Mutating a minibinder against a Nocardia type VII secretion target

The target was a type VII secretion target protein from Nocardia, or possibly one domain of it.

Target sequence: MADRVHVETQQLRAVGGDLDGVAARIDAVLSKVKAASAAHWGKWGDDEFGDGFAEGDNGYVNSDRNLQAVLESKSALLRSYSTGLTDAATQLEAMEAANTDGFQH

Starting binder sequence: SPEKALLKIIKALQKLLFEALKKVIGLIPAGEKKYKKAAKKKAKKLEKAIKKSDTIKSASKVLNQIDKAIKTVLKKILP

All structures and binding effects here were predicted by a computer model, and none was measured.

The first design combined the binder mutations Leu27→Phe and Leu74→Asp, and was a far poorer predicted binder than the starting sequence. Leu27, in the binder's first helix, had nestled among the target's Gln11, Leu12, Val15 and Leu85, while Leu74, in its third helix, had rested on target Tyr81. The mutant could not be placed reliably. Crowding by the ring or a charge in a nonpolar contact could be responsible. The starting sequence remained the template, the best design so far and the basis for further mutations.

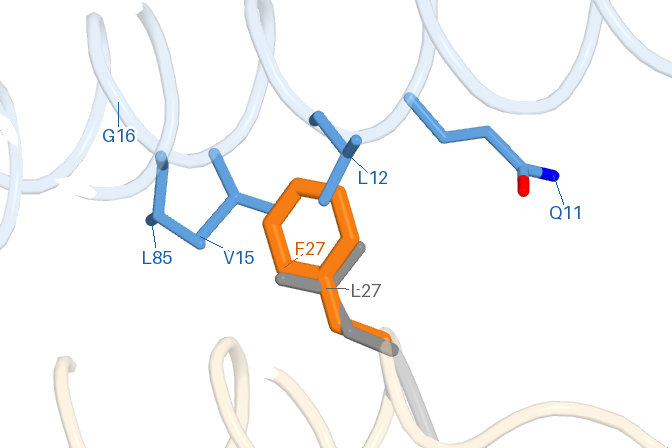
Leu27→Phe, laid onto the earlier pose near target Gln11, Leu12, Val15 and Leu85, with the old side chain gray, the new one orange and target residues blue. Here and below, any dashes link polar atoms that lie close in one sampled model; the discussion ignores those that don't recur across predictions.

Glu19→Lys, in the first helix, was predicted to be neutral. Glutamate had formed a salt bridge with target Arg25, whereas lysine only grazed target Val22. Since even reversing the charge made little difference, that bridge probably contributed little. The template kept Glu19.

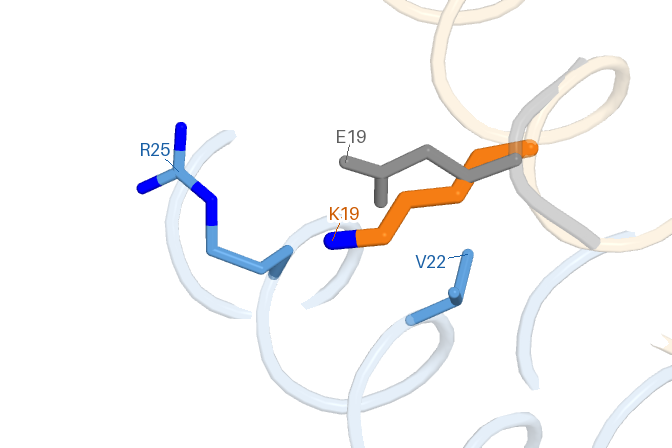
Glu19→Lys beside target Val22 and Arg25.

With Leu63→Val and Lys71→Arg, both in the third helix, the modelled interaction got stronger. Leu63 had made no consistent contact, and valine lightly touched target Val70 and Lys74. Arginine kept lysine's faint contact with target Tyr81 and also brushed target Leu77. Such marginal contacts hardly explain the gain, and neither mutation can be credited alone. Both entered the template.

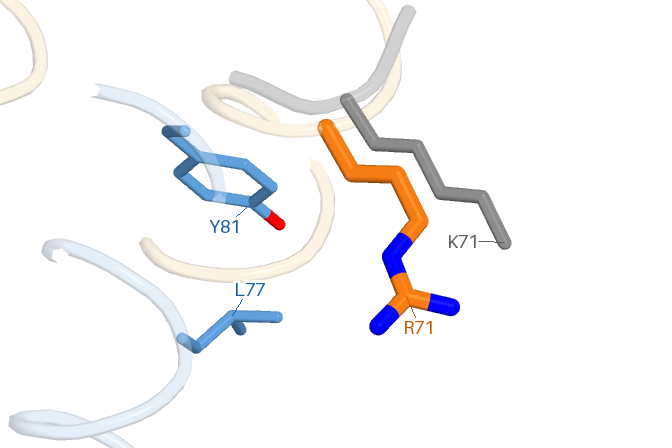
Lys71→Arg near target Leu77 and Tyr81.

Leu27→Asn with Ile70→Val was predicted to be deleterious and was dropped. Asparagine retained only target Val15 from leucine's cluster of partners, while Val70, in the third helix, still met target Tyr81. Elsewhere, binder Ala20 reached target Val22 and binder Asn64 hydrogen-bonded to target Lys74, but binder Lys23 lost its salt bridge to target Asp18 and binder Leu78 left target Gly84. A shorter, polar residue at 27 plausibly covered the hydrophobic patch less well, though the smaller valine may have contributed.

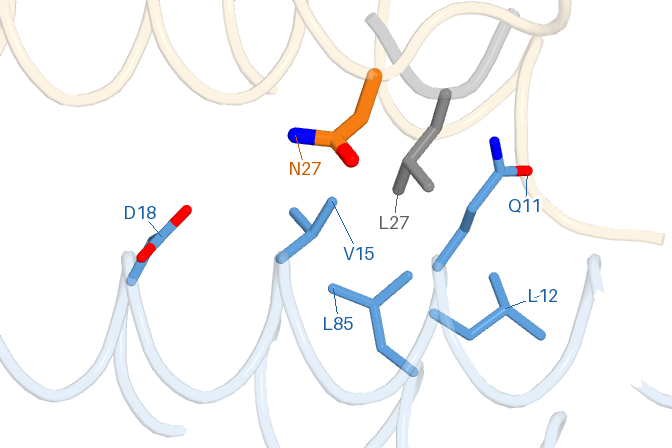
Leu27→Asn among target Gln11, Leu12, Val15, Asp18 and Leu85.

The pair Leu27→Lys and Asp67→Tyr made the modelled interaction much weaker, and was discarded. No dependable binding arrangement emerged. Lysine brought a charge to the largely nonpolar site of Leu27, and tyrosine removed the charge through which Asp67, in the third helix, had paired with target Lys74. Either might have been costly.

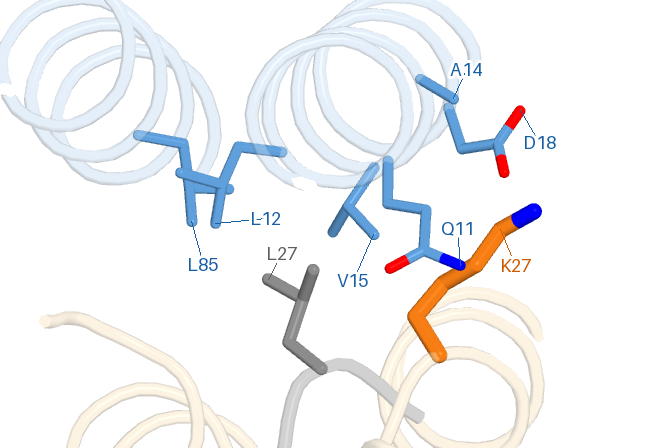
Leu27→Lys with target Gln11, Leu12, Ala14, Val15, Asp18 and Leu85.

Leu78→Phe, in the binder's C-terminal loop, was inferior by the score. Leucine had lain against target Gly84 and Leu85; phenylalanine kept Leu85 but exchanged Gly84 for Ala88. A rigid ring may fit this stretch of helix less snugly than a branched aliphatic chain, even though both are hydrophobic. Leu78 stayed.

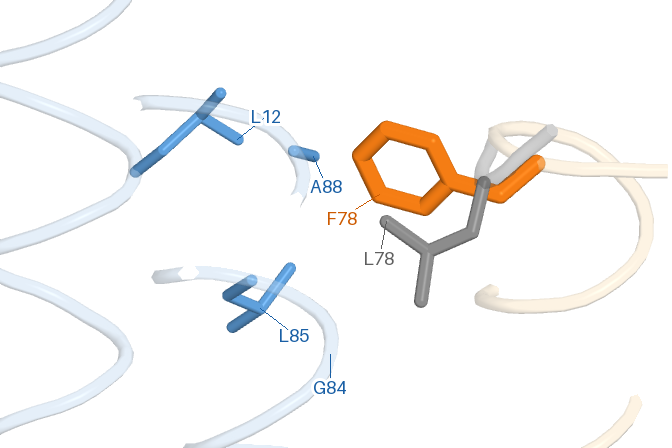
Leu78→Phe alongside target Leu12, Gly84, Leu85 and Ala88.

Leu13→Arg together with Val63→Thr was predicted to be severely damaging, leaving the template unchanged. Leu13, in the first helix, had sat among target Ile26, Leu71 and Lys74, while Val63 had only skimmed the target. The model found no convincing pose for the mutant. Arginine is the likelier culprit, because it would put a positive charge between hydrophobic side chains and beside a lysine, but it was not tested separately.

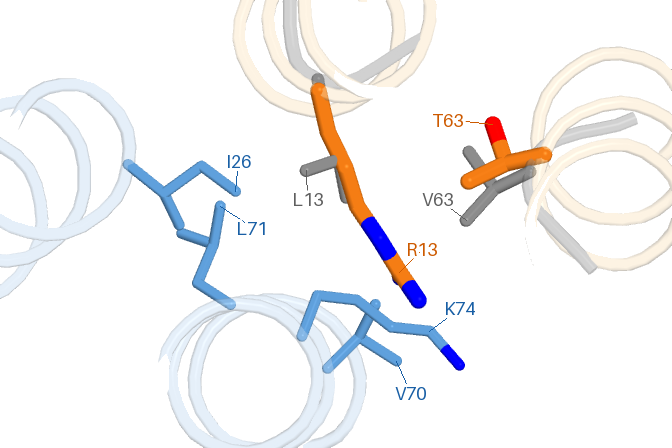
Leu13→Arg and Val63→Thr, laid onto the earlier pose near target Ile26, Val70, Leu71 and Lys74.

Leu6→Ile, near the start of the first helix, gave a better predicted binder and became the template. In the preceding template leucine had contacted target Ser63, whereas isoleucine met target Trp44. The two residues differ only in where they branch, so in this pose the altered shape may have allowed better hydrophobic contact, here with an aromatic ring.

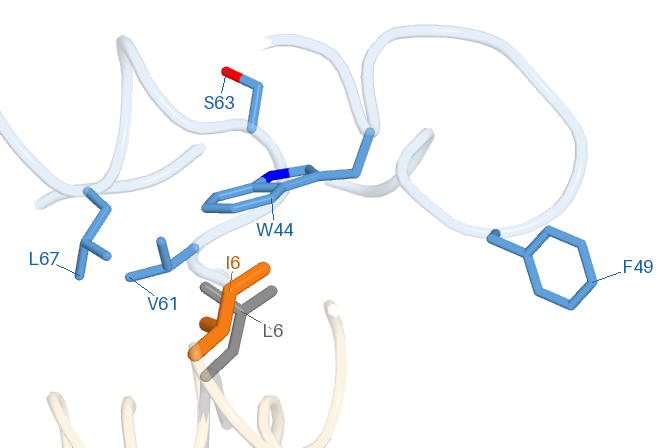
Leu6→Ile with target Trp44, Phe49, Val61, Ser63 and Leu67.

Next came Lys23→Glu and Arg71→Asn, which were predicted to be highly deleterious and were not kept. Lys23, in the first helix, had leaned against target Asp18 and formed a salt bridge with it, and Arg71 had brushed target Tyr81. The mutant's position on the target was uncertain. Glutamate would face a like charge, a plausible source of repulsion, although losing the arginine may also have mattered.

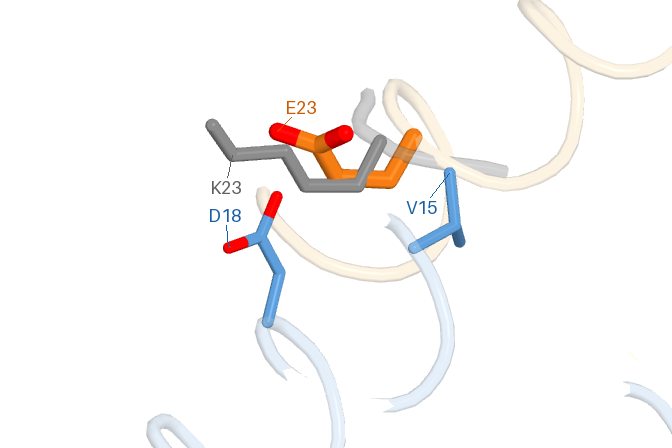
Lys23→Glu near target Val15 and Asp18.

The modelled interaction got weaker with Glu3→Asp and Arg71→Asp, so the template stood. Position 3, in the first helix, had no lasting target contact in either form. Asp71 gained a hydrogen bond to target Tyr81, but binder Asp67 lost its own bond to that tyrosine. The new bond thus seems merely to have displaced an existing one, while placing two negative charges a helical turn apart.

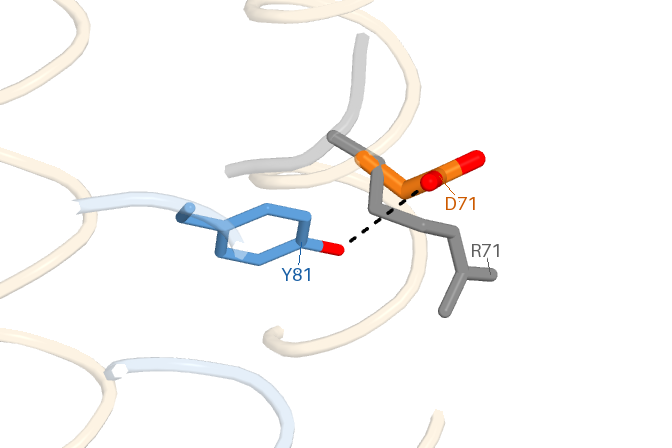
Arg71→Asp beside target Tyr81.

Leu16→Val with Arg71→Phe proved far inferior by the score and was set aside. Leu16, in the first helix, had spanned target Val22, Arg25 and Ile26, and the shorter valine no longer reached Arg25. Phe71 settled against target Tyr81 and binder Pro2 met target Tyr60, but binder Leu13 and Leu17 both lost touch with target Lys74. The first helix may have been seated less well, though either mutation could have caused that.

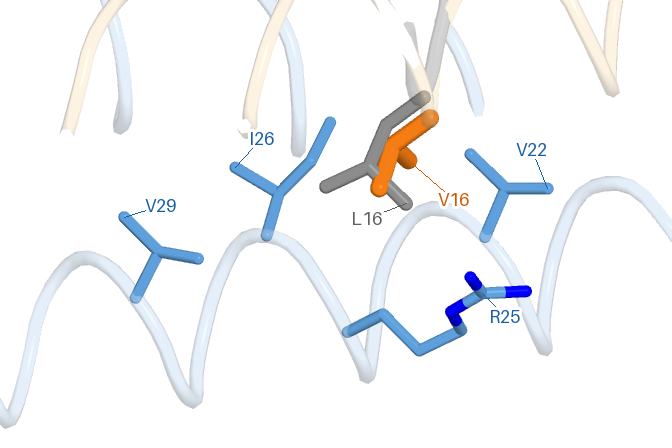
Leu16→Val among target Val22, Arg25, Ile26 and Val29.

Ile9→Pro and Gly26→Ser, both in the first helix, were predicted to be beneficial and were carried forward. Ile9 had contacted target Val33, Trp41, Leu67 and Leu71, of which proline kept Val33 and Leu67. Ser26 lightly touched target Gln11 and Val15, where glycine had made no regular contact. The binder also shifted, bringing its Ile6 against target Tyr60, Ser63 and Asp64. Proline usually disrupts helices, and here it may have helped reposition the helix end, but its effect cannot be separated from the serine's.

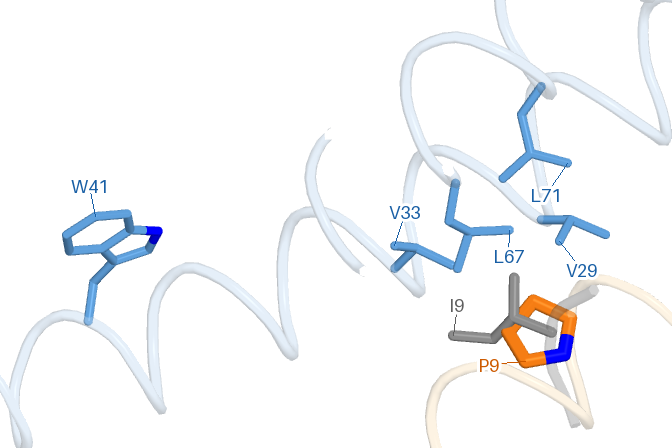
Ile9→Pro with target Val29, Val33, Trp41, Leu67 and Leu71.

Leu13→Phe plus Leu16→Asp yielded a much poorer predicted binder and was rejected. Phenylalanine kept the partners of Leu13 and added target Val29. Aspartate formed a salt bridge with target Arg25 but gave up Val22 and Ile26. Binder Ile10, Ala20 and Val63 gained contacts, while binder Ile6 and Pro9 lost target Leu67, and Ile6 also lost Ser63. The salt bridge may have been poor compensation for hydrophobic packing, or the larger ring may have pushed the helix out of place.

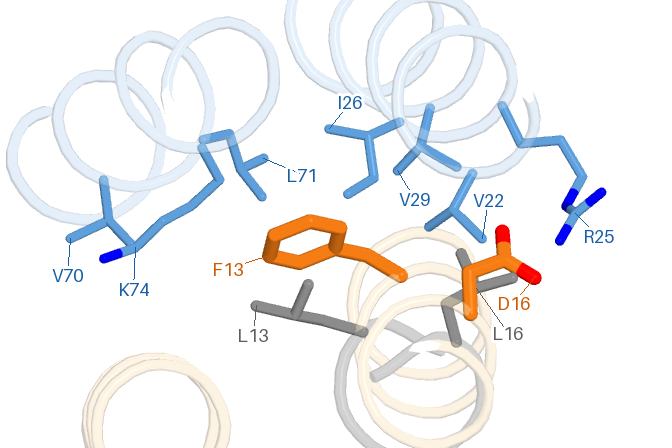
Leu13→Phe and Leu16→Asp with target Val22, Arg25, Ile26, Val29, Val70, Leu71 and Lys74.

For Val24→Tyr with Arg71→Met, the prediction was strongly damaging, and neither was retained. Val24, in the first helix, had rested on target Leu19; tyrosine kept that contact and added packing and a hydrogen bond with target Asp18. Met71 lay against target Leu77 and Tyr81, and binder Asp67 gained packing with target Lys74. These added contacts do not explain the loss, although tyrosine may have been too bulky for the site.

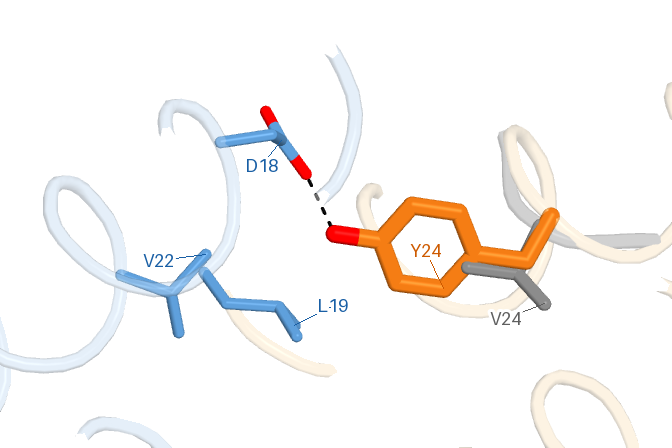
Val24→Tyr near target Asp18, Leu19 and Val22, with the old binder laid onto the new pose.

Ile6→Leu and Lys23→Met left the modelled interaction about the same, and the template was kept. Leucine held target Tyr60, Ser63 and Asp64 but lost Leu67, which binder Ile10 picked up. Methionine gave up the salt bridge to target Asp18, yet still lay against it and reached target Val22. Binder Asp67 again gained packing with target Lys74. Unless opposing effects cancelled, the bridge was dispensable, and isoleucine's earlier advantage did not extend to the shifted pose.

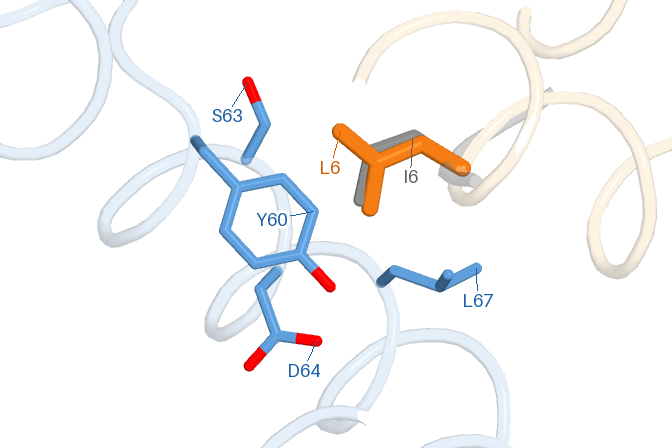
Ile6→Leu among target Tyr60, Ser63, Asp64 and Leu67.

Glu32→Thr, in a loop, and Lys76→Ala, in the third helix, were predicted to be tolerated, with no clear gain. Neither position engaged the target consistently before or after, which probably explains why removing their charges mattered so little. They were not adopted.

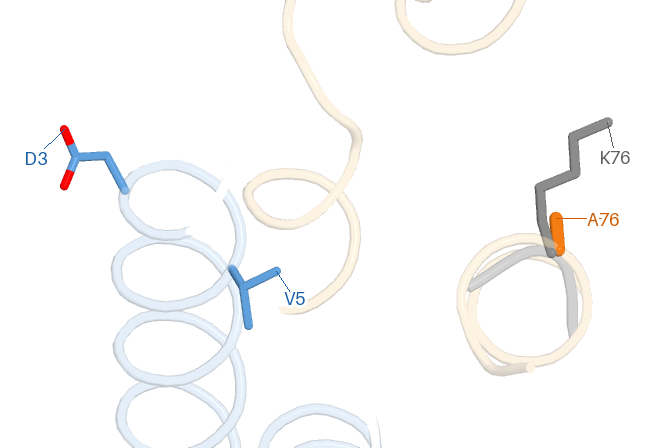
Lys76→Ala with target Asp3 and Val5.

Leu17→Met with Lys76→Met was roughly equal to the template by the score and did not replace it. Met17, in the first helix, preserved leucine's contacts with target Lys74 and Leu78, as might be expected of a similarly sized nonpolar chain. Met76 made a backbone-to-backbone hydrogen bond with target Val5. Binder Tyr35 also met Val5, and binder Val63 and Asn64 engaged target Lys74, but these additions brought no evident predicted benefit.

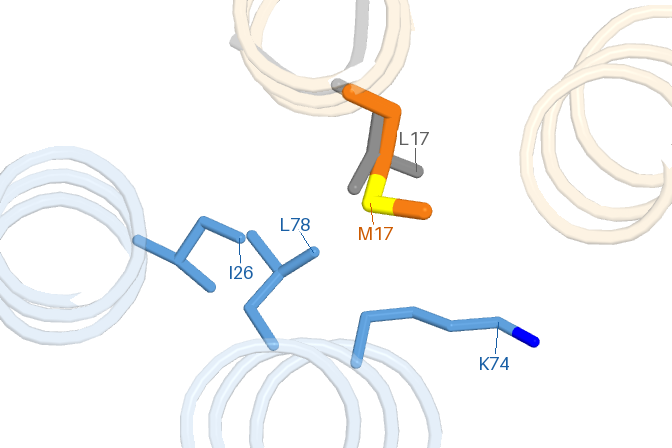
Leu17→Met beside target Ile26, Lys74 and Leu78.

The best design overall was therefore the template carrying Leu6→Ile, Ile9→Pro, Gly26→Ser, Leu63→Val and Lys71→Arg. It was a far better predicted binder than the starting sequence, and its interface was modelled with confidence.

Final binder sequence: SPEKAILKPIKALQKLLFEALKKVISLIPAGEKKYKKAAKKKAKKLEKAIKKSDTIKSASKVVNQIDKAIRTVLKKILP

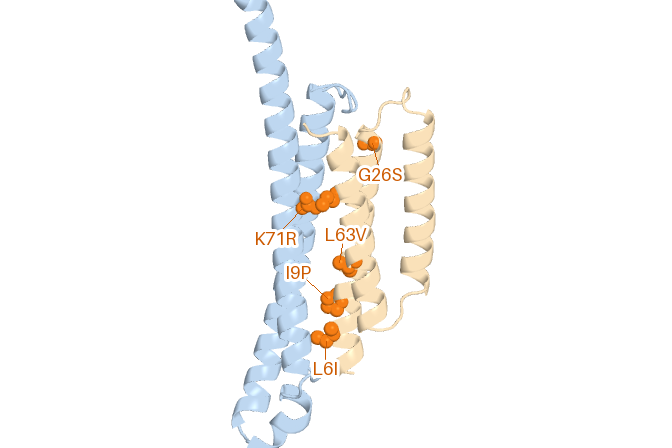
The whole final complex, with the target pale blue, the binder pale orange and side chains that differ from the start as orange spheres.

For this target, the predictions favor a stripe of medium-sized aliphatic side chains along the binder's first helix. That means leucine at 13 against target Ile26, Leu71 and Lys74, leucine at 16 against target Val22, Arg25 and Ile26, leucine or methionine at 17 against target Lys74 and Leu78, valine at 24 against target Leu19, and leucine at 27 against target Leu12, Val15 and Leu85. Near the start of that helix they favor isoleucine at 6, with leucine apparently tolerated in the shifted pose, and Pro9 in combination with Ser26.

On the third helix, the favored arrangement has binder Asp67 pairing with target Lys74 and Tyr81, binder Ile70 and Leu74 covering that tyrosine, and Val63 together with Arg71. In the following loop, leucine is preferred to phenylalanine at 78. Binder positions 19, 32 and 76 appear permissive, and 23 accepts lysine or methionine.

The predictions argue against charged, polar or aromatic replacements at binder positions 13, 16, 24 and 27, shortening Leu16, putting an acid opposite target Asp18, and exchanging Arg71. Most of that evidence came from paired mutations, so blame on any single residue is tentative. Extra hydrogen bonds and salt bridges did not reliably improve predicted binding, and the designs that fared best kept the central leucines in place.